Client: The target is a glutaredoxin domain-containing protein from Methanomicrobiales, possibly just one domain of it: MAEVIVYSQKEHPQCEELKGVLREQGVSYREINIHNPEAVIALKEQGCTALEPPVISVRSGNRIQNVLTNDDLFWDGTLIREAVLDLAGKTSSVIT

My starting minibinder is: QRFEEFFSRRHRRILRRLFRRYASSPAAMRPIVGDEAYERNYRRFGPPFREALEELYREARAA

Co-folded model of the target and the binder:
């Protein structure tokens, strides 16, 4: 069972946008404050050097996770929604 | 150089994956990138923006 983890911050519009997409698509996720020391360590171990929220990752037990940082998720201020869904395993049908 | 003007190395990797897995034609580039961001950048930069994105699409299909 894959677990989706969102590293977030209070009162952060981009974090709310990401969580909104996840909720709309019925994706369960855990939320951890990105400034929590354990979160910082976990992200660093995954090779994530940017700590700008939001960061989203997928974990399966202690297996390798995929990670998308703020810089990955947002292009020109727009959330790349399909990247989020692809990461979360909610892949849509082919787009024409 | 033109690609770096519009898309970081990380964005190129992400978009290539999405185009390969989910795009059946170049028309899918717009909804995948985001309709509003696509239109904003095309309005601002014109054909060079679209051409850079199309090149990425072609690379994704070639893989």
């Amino acid at each position: 069972m894959a677990e989706v983890i969102v590293y977030s911050q209070k009162e952060h519009p981009q974090c709310e946008e990401l969580k909104g997409v996840l909720r709309e698509q019925g994706v369960s996720y855990r939320e951890i404050n990105i400034h929590n020391p354990e979160a910082v360590i976990a992200l660093k171990e995954q090779g994530c050097t940017a700590l700008e929220p939001p960061v989203i990752s997928v974990r399966s037990g202690n297996r390798i996770q995929n990670v998308l940082t703020n810089d990955d998720l947002f292009w020109d201020g727009t959330l790349i929604r399909e990247a989020v869904l692809d990461l979360a395993g909610k892949t849509s049908s082919v787009i024409t | 150089q033109r690609f770096e003007e519009f898309f970081s190395r990380r964005h190129r990797r992400i978009l290539r994956r999405l185009f390969r897995r989910y795009a059946s034609s170049p028309a899918a580039m717009r909804p995948i990138v985001g309709d509003e961001a696509y239109e904003r950048n095309y309005r601002r930069f014109g054909p060079p923006f679209r051409e850079a994105l199309e090149e990425l699409y072609r690379e994704a299909r070639a893989a």

Where do they meet?

Consultant: On the target's C-terminal region, which offers acidic Asp71, Asp72, Asp76, Glu82 and Asp86, a loop carrying Trp75, Thr78 and Ile80, and Ile95 near the chain's end. All structures and outcomes here are computed, so real binding may differ.

Client: Each design is compared with the parent, the best so far, and all substitutions are in the binder. Loop residue Ser25 grazes target Ile95 and Thr96. What is the expected effect of Ser25Pro?

Consultant: It is expected to diminish binding. Pro25 finds no lasting contact, and binder Tyr22 loses its hydrogen bonds to target Asp86 and Ile95, though it now packs against Ile95. Proline's rigidity may distort the loop.

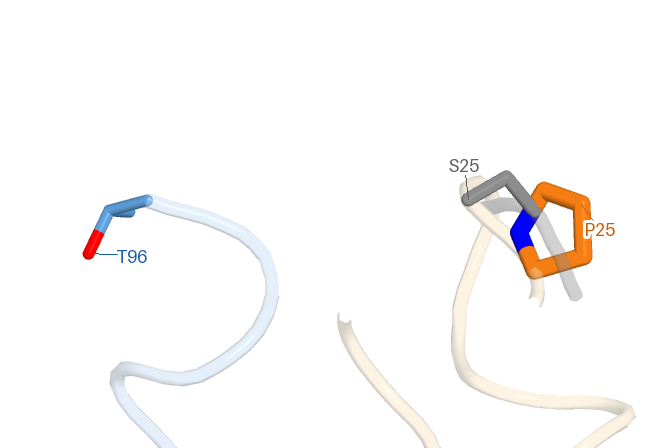
Ser25Pro near target Thr96, with the old side chain gray, the new one orange and the target blue. These views use one predicted model apiece and draw its polar contacts as dashes; the discussion ignores those that don't recur across predictions.

Client: Arg10, in helix 2, forms a salt bridge with target Asp72. Which way, if any, would Arg10Trp move binding?

Consultant: Sharply downward, by prediction, with no reliable bound arrangement. A bulky, neutral ring probably cannot replace a positive charge beside this acidic patch.

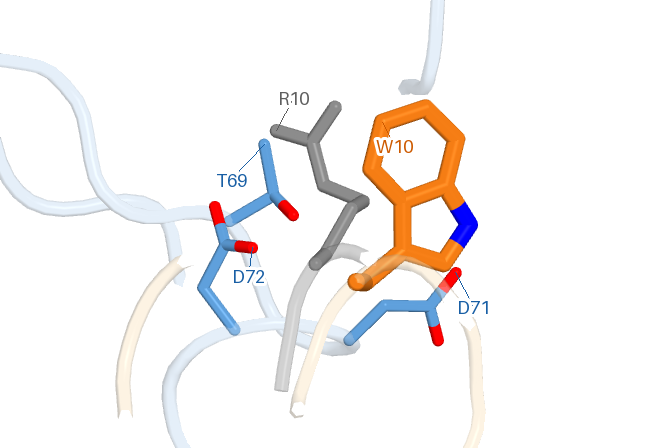
Arg10Trp with target Thr69, Asp71 and Asp72.

Client: Loop residue Phe7 rests on target Trp75, and Ala28, in helix 3, on target Ile95 and Thr96. Briefly, Phe7Met/Ala28Ser and binding?

Consultant: The pair is predicted to impair it severely, leaving no convincing complex. Serine may be too polar beside Ile95, but the two effects cannot be separated.

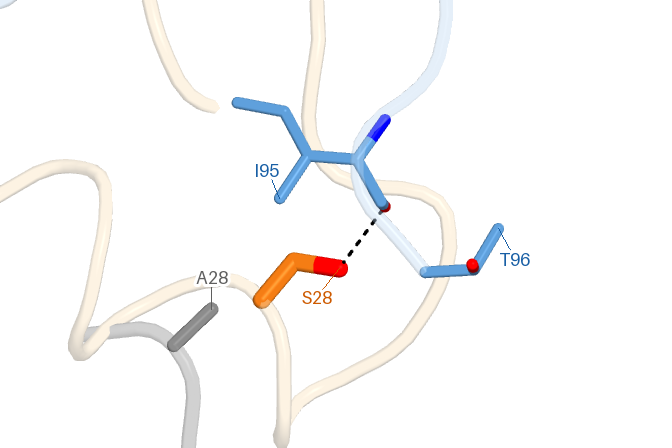
Ala28Ser with target Ile95 and Thr96.

Client: Arg17, in helix 2, pairs with target Asp86, while Ser25 grazes the target's tail. Does Arg17Met/Ser25Thr hold on as well as the parent?

Consultant: No, it is predicted to hold far less well, and its placement is uncertain. Methionine cannot form the salt bridge, a plausible cause, although Thr25 may contribute.

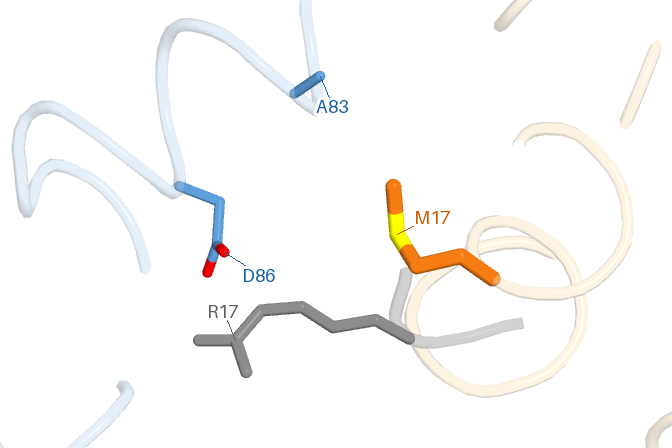
Arg17Met with target Ala83 and Asp86.

Client: Loop residue Ala23 only brushes target Ile95. I need something at least as good as the parent. Does Ala23Gly clear that bar?

Consultant: No, its predicted binding falls short. Gly23 has no stable contact, and binder Tyr22 and Ser24 lose their hydrogen bonds to Ile95's backbone. Glycine perhaps loosens the loop that aligns them.

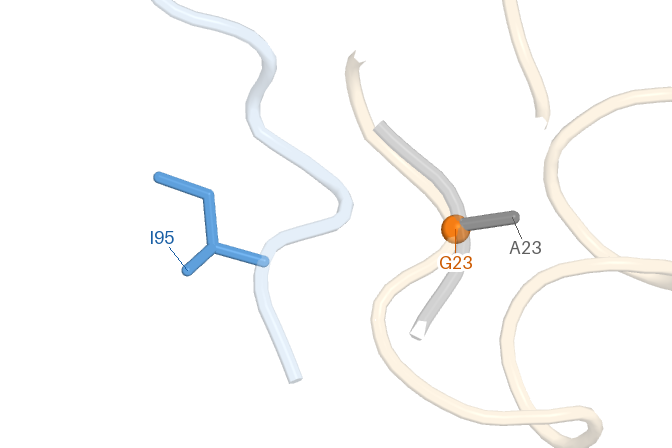
Ala23Gly with target Ile95.

Client: Tyr22, in helix 2, hydrogen-bonds to target Asp86 and Ile95's backbone, and packs against Asp86 and Thr91. Ala37, in helix 4, touches target Trp75 and Thr78. What should I expect from Tyr22Lys/Ala37Ile?

Consultant: Enhanced binding is expected, making this the parent. Lys22 forms a salt bridge with target Glu82, lies against Asp86 and hydrogen-bonds to Lys90's backbone. Ile37 keeps alanine's contacts and reaches target Ile80. Binder Leu15 joins in on target Trp75, although binder Phe6 and Ser24 lose their hydrogen bonds to the target. Both added charge and fuller hydrophobic packing could help; neither is isolated.

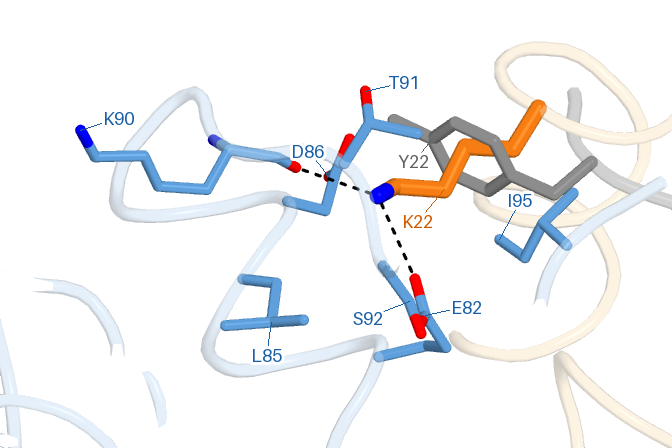
Tyr22Lys with target Glu82, Leu85, Asp86, Lys90, Thr91, Ser92 and Ile95.

Client: In this parent, Ile14 in helix 2 lies against target Asp72, and Ala28 hardly reaches target Ile95. Which way does Ile14Val/Ala28Val move binding?

Consultant: Upward in the prediction, so both are carried forward. The valines make much the same contacts as before, and binder Ile32 leaves target Glu82. The contacts do not explain the gain.

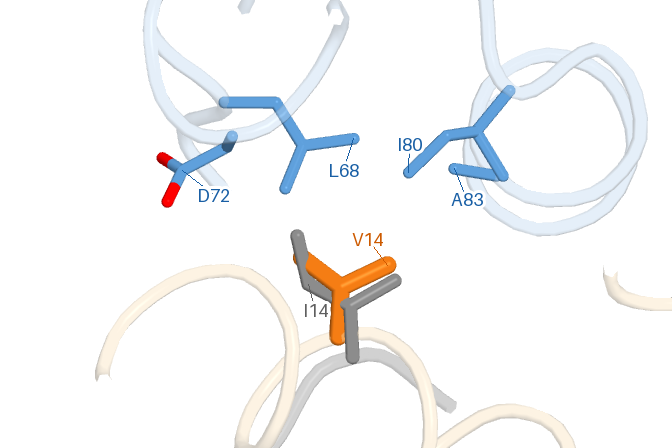
Ile14Val with target Leu68, Asp72, Ile80 and Ala83.

Client: Arg21, in helix 2, packs against target Asp86 and forms a salt bridge with it. Arg21Pro and binding, in short?

Consultant: It greatly impairs predicted binding. Pro21 makes no sustained contact, and binder Lys22 loses its hold on target Glu82, Asp86 and Lys90. Binder Pro31 and Ile32 pick up target Val94 and Glu82, respectively, without compensating. Proline removes the charge and probably disturbs the helix.

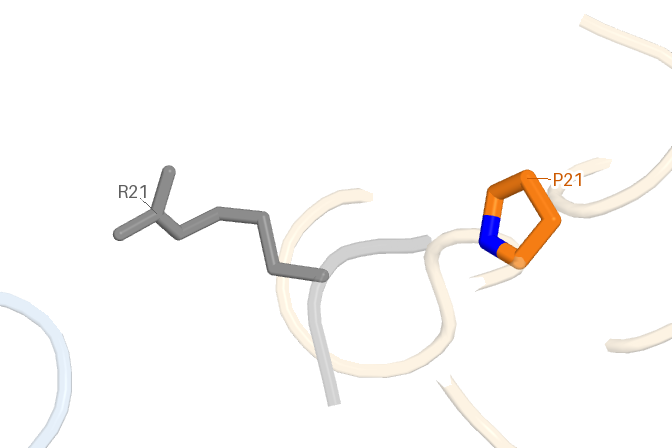
Arg21Pro, with the old binder overlaid on the new pose and no target residue near enough to draw.

Client: Leu18, on the same helix, rests on target Glu82, Ala83 and Asp86, beside Arg21's salt bridge. Does Leu18Asn/Arg21Asn hold on as well?

Consultant: No, its predicted grip is far weaker, with no dependable pose. Asparagine offers neither leucine's nonpolar surface nor arginine's charge, and either loss could matter.

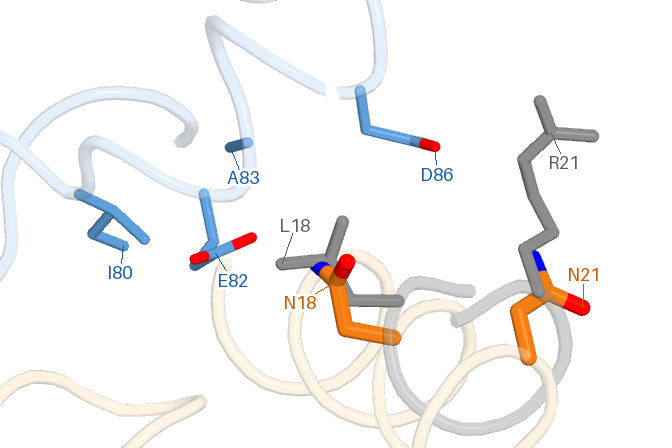
Leu18Asn/Arg21Asn with target Ile80, Glu82, Ala83 and Asp86.

Client: Arg10 touches target Asp71 and pairs with Asp72. Lys22 pairs with target Glu82 and contacts Asp86, Lys90 and Ile95. Does Arg10Gly/Lys22Phe measure up to the parent?

Consultant: No, it is predicted to fall far short, without a credible complex. Removing positive charge at both ends of helix 2 likely weakens its attraction to this acidic surface.

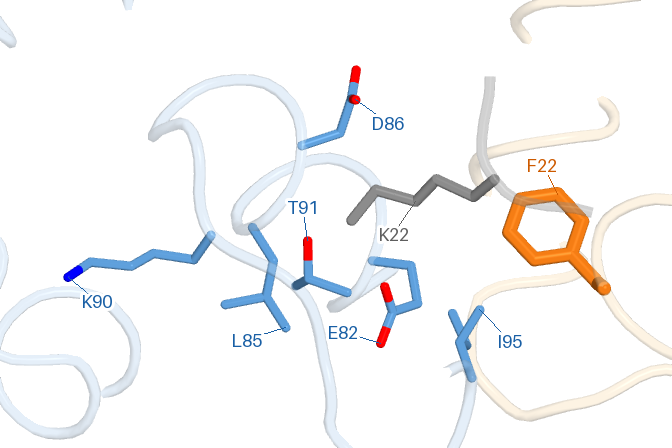
Lys22Phe overlaid on the parent's pose, with target Glu82, Leu85, Asp86, Lys90, Thr91 and Ile95.

Client: Ile32, in helix 3, packs against target Ile95. Glu36, in helix 4, touches and hydrogen-bonds to target Thr78. What is expected of Ile32Asn/Glu36Thr?

Consultant: Greatly diminished binding is expected, and no clear pose emerges. Asparagine may suit Ile95 poorly, and threonine may be too short to reach Thr78.

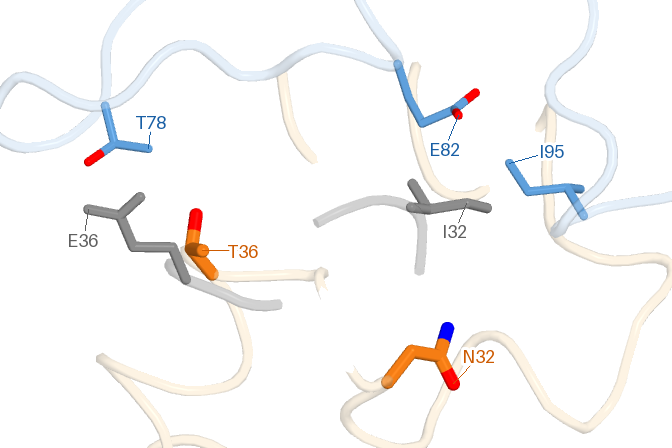
Ile32Asn/Glu36Thr overlaid on the parent's pose, with target Thr78, Glu82 and Ile95.

Client: Leu18 covers target Glu82, Ala83 and Asp86, and Asn41, in helix 4, touches target Trp75. Where does Leu18Gly/Asn41Phe take binding?

Consultant: Steeply downward, the prediction says, with the binder's position unresolved. Glycine strips away packing and can destabilize a helix, while phenylalanine might crowd Trp75. Either could be responsible.

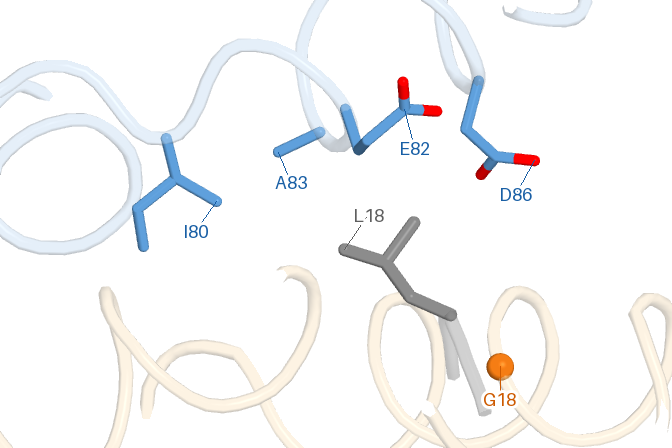
Leu18Gly overlaid on the parent's pose, with target Ile80, Glu82, Ala83 and Asp86.

Client: Back to Ile32 on target Ile95 and Glu36 on target Thr78. Briefly, Ile32Glu/Glu36Asp?

Consultant: It badly impairs predicted binding, giving no trustworthy pose. Glu32 would replace a hydrophobic contact with negative charge near target Glu82, and Asp36 has less reach. Both designs at these positions make 32 polar and shorten 36, so the cause stays ambiguous.

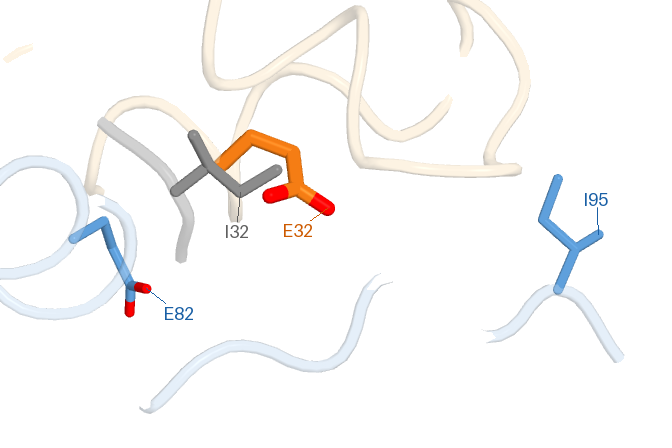
Ile32Glu with target Glu82 and Ile95.

Client: His11, in helix 2, hydrogen-bonds to the backbone of target Asp71 and Phe74 and leans on Trp75. Lys22 has its salt bridge to target Glu82. Does His11Gln/Lys22Phe keep the parent's hold?

Consultant: No, it is predicted to hold far less well, with no settled pose. Glutamine may miss histidine's geometry, and phenylalanine cannot pair with Glu82. Phe22 appears only alongside other substitutions, so its share is unknown.

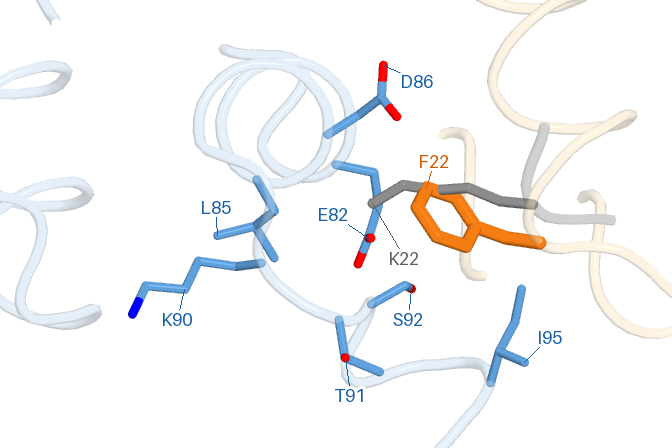
Lys22Phe with target Glu82, Leu85, Asp86, Lys90, Thr91, Ser92 and Ile95.

Client: Ile37 sits against target Trp75, Thr78 and Ile80. Does Ile37Glu at least match the parent?

Consultant: No, predicted binding falls well below it, and the binder cannot be placed reliably. A carboxylate is probably unwelcome on this largely nonpolar patch, especially with target Asp76 nearby.

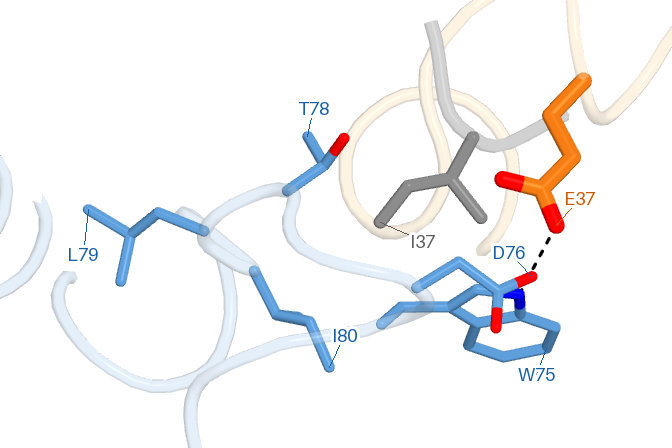
Ile37Glu with target Trp75, Asp76, Thr78, Leu79 and Ile80.

Client: His11 bonds to the target backbone at Asp71 and Phe74 and touches Trp75. What effect should His11Leu have?

Consultant: It is expected to diminish binding. Leu11 still packs on Trp75, joined by binder Val33, but cannot make those hydrogen bonds. Binder Lys22 also loses its bond to target Lys90, and binder Glu36 leaves target Thr78. Packing alone seems insufficient here.

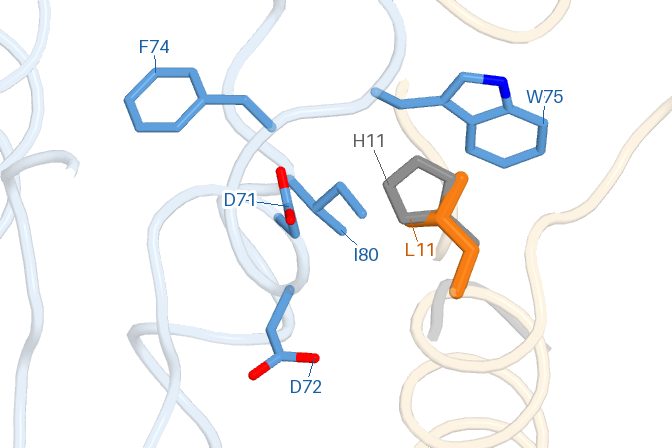
His11Leu with target Asp71, Asp72, Phe74, Trp75 and Ile80.

Client: Phe7 lies against target Trp75. In what direction would Phe7Gly move binding?

Consultant: Upward, as modelled, and this becomes the parent. Gly7 scarcely touches Trp75, but binder Phe3, in helix 1, now packs there. Glycine may provide the room or flexibility for that exchange, which methionine in the earlier pair might not.

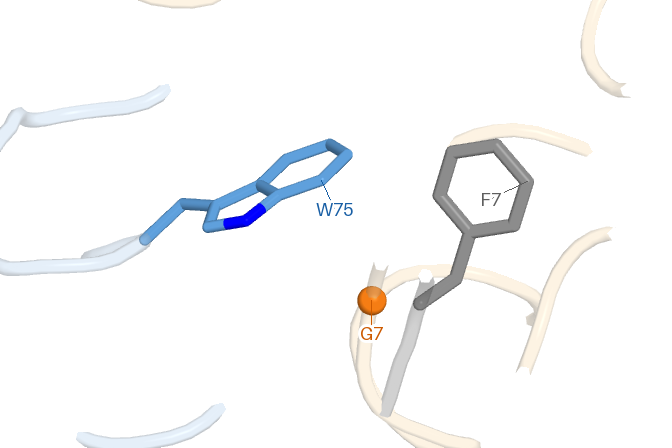
Phe7Gly with target Trp75.

Client: Val33, in helix 3, makes only glancing contact with target Trp75 and Ile80. In brief, Val33Met?

Consultant: It strongly impairs predicted binding. Met33 does pack against Trp75, but binder Val28 and Ile32 come away from target Ile95, and binder Glu36 loses its hydrogen bond to target Thr78. The longer side chain may wedge this part of the binder away.

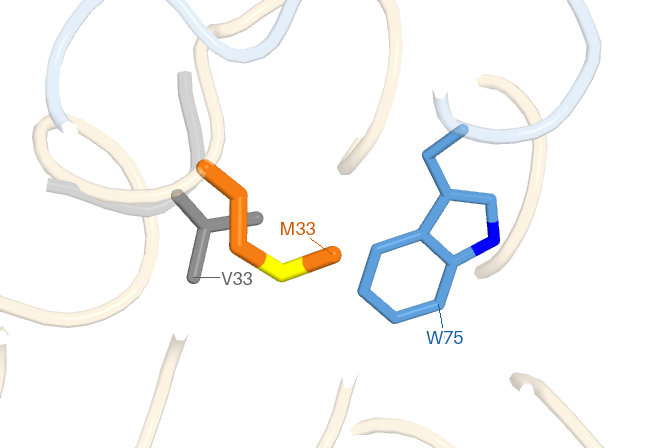
Val33Met with target Trp75.

Client: Arg10 touches target Asp71 and pairs with Asp72. Does Arg10Lys hold on as well as the parent?

Consultant: Yes, about as well by prediction, so the parent stays. Lys10 touches both aspartates and moves the salt bridge to Asp71, while binder Lys22 loses its bridge to target Glu82. Considering the tryptophan result, positive charge seems to matter more than which residue supplies it.

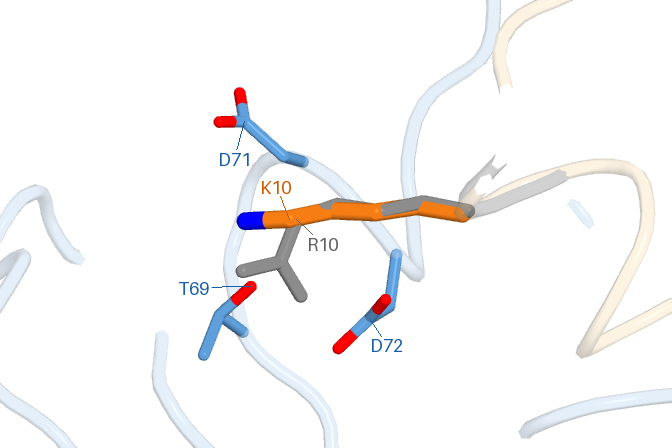
Arg10Lys with target Thr69, Asp71 and Asp72.

Client: Which design is best overall?

Consultant: The one carrying Phe7Gly/Ile14Val/Tyr22Lys/Ala28Val/Ala37Ile, predicted to bind far better than the start, with a confidently modelled interface: QRFEEFGSRRHRRVLRRLFRRKASSPAVMRPIVGDEIYERNYRRFGPPFREALEELYREARAA

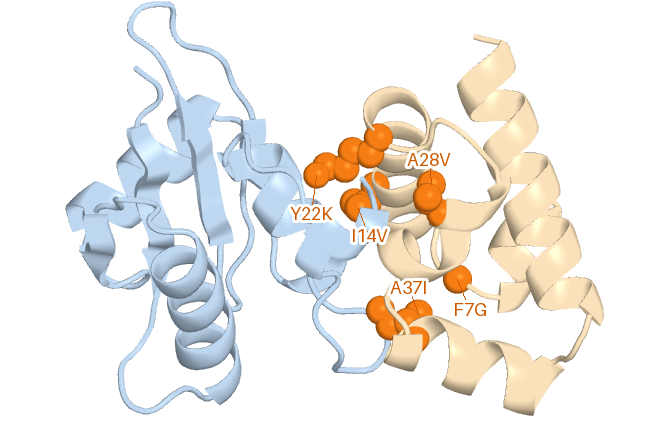
The final complex, with the target pale blue, the binder pale orange and side chains that differ from the start as orange spheres.

Client: What does this target want from a binder?

Consultant: The predictions favor positive side chains facing its acids: arginine or lysine at binder position 10 for target Asp71 and Asp72, arginines at 17 and 21 for Asp86, lysine at 22 for Glu82, and arginine at 44 for Asp76. The evidence at 17 and 22 comes from paired substitutions, and at 44 from the modelled contact alone.

They also favor nonpolar cover for target Trp75 from binder Phe3, Leu15, Ile37 and Phe49, with glycine at 7 and a compact residue at 33. Binder Leu18 covers target Ala83, and binder Val28 and Ile32 meet target Ile95. Hydrogen bonds complete the fit, from binder His11 to the target backbone and from binder Glu36 and Arg40 to target Thr78.

They disfavor proline at binder positions 21 and 25, glycine at 23, tryptophan at 10, leucine at 11, methionine at 33 and negative charge at 37. Polar replacements at 18 and 32 also look risky, though they appear only in pairs.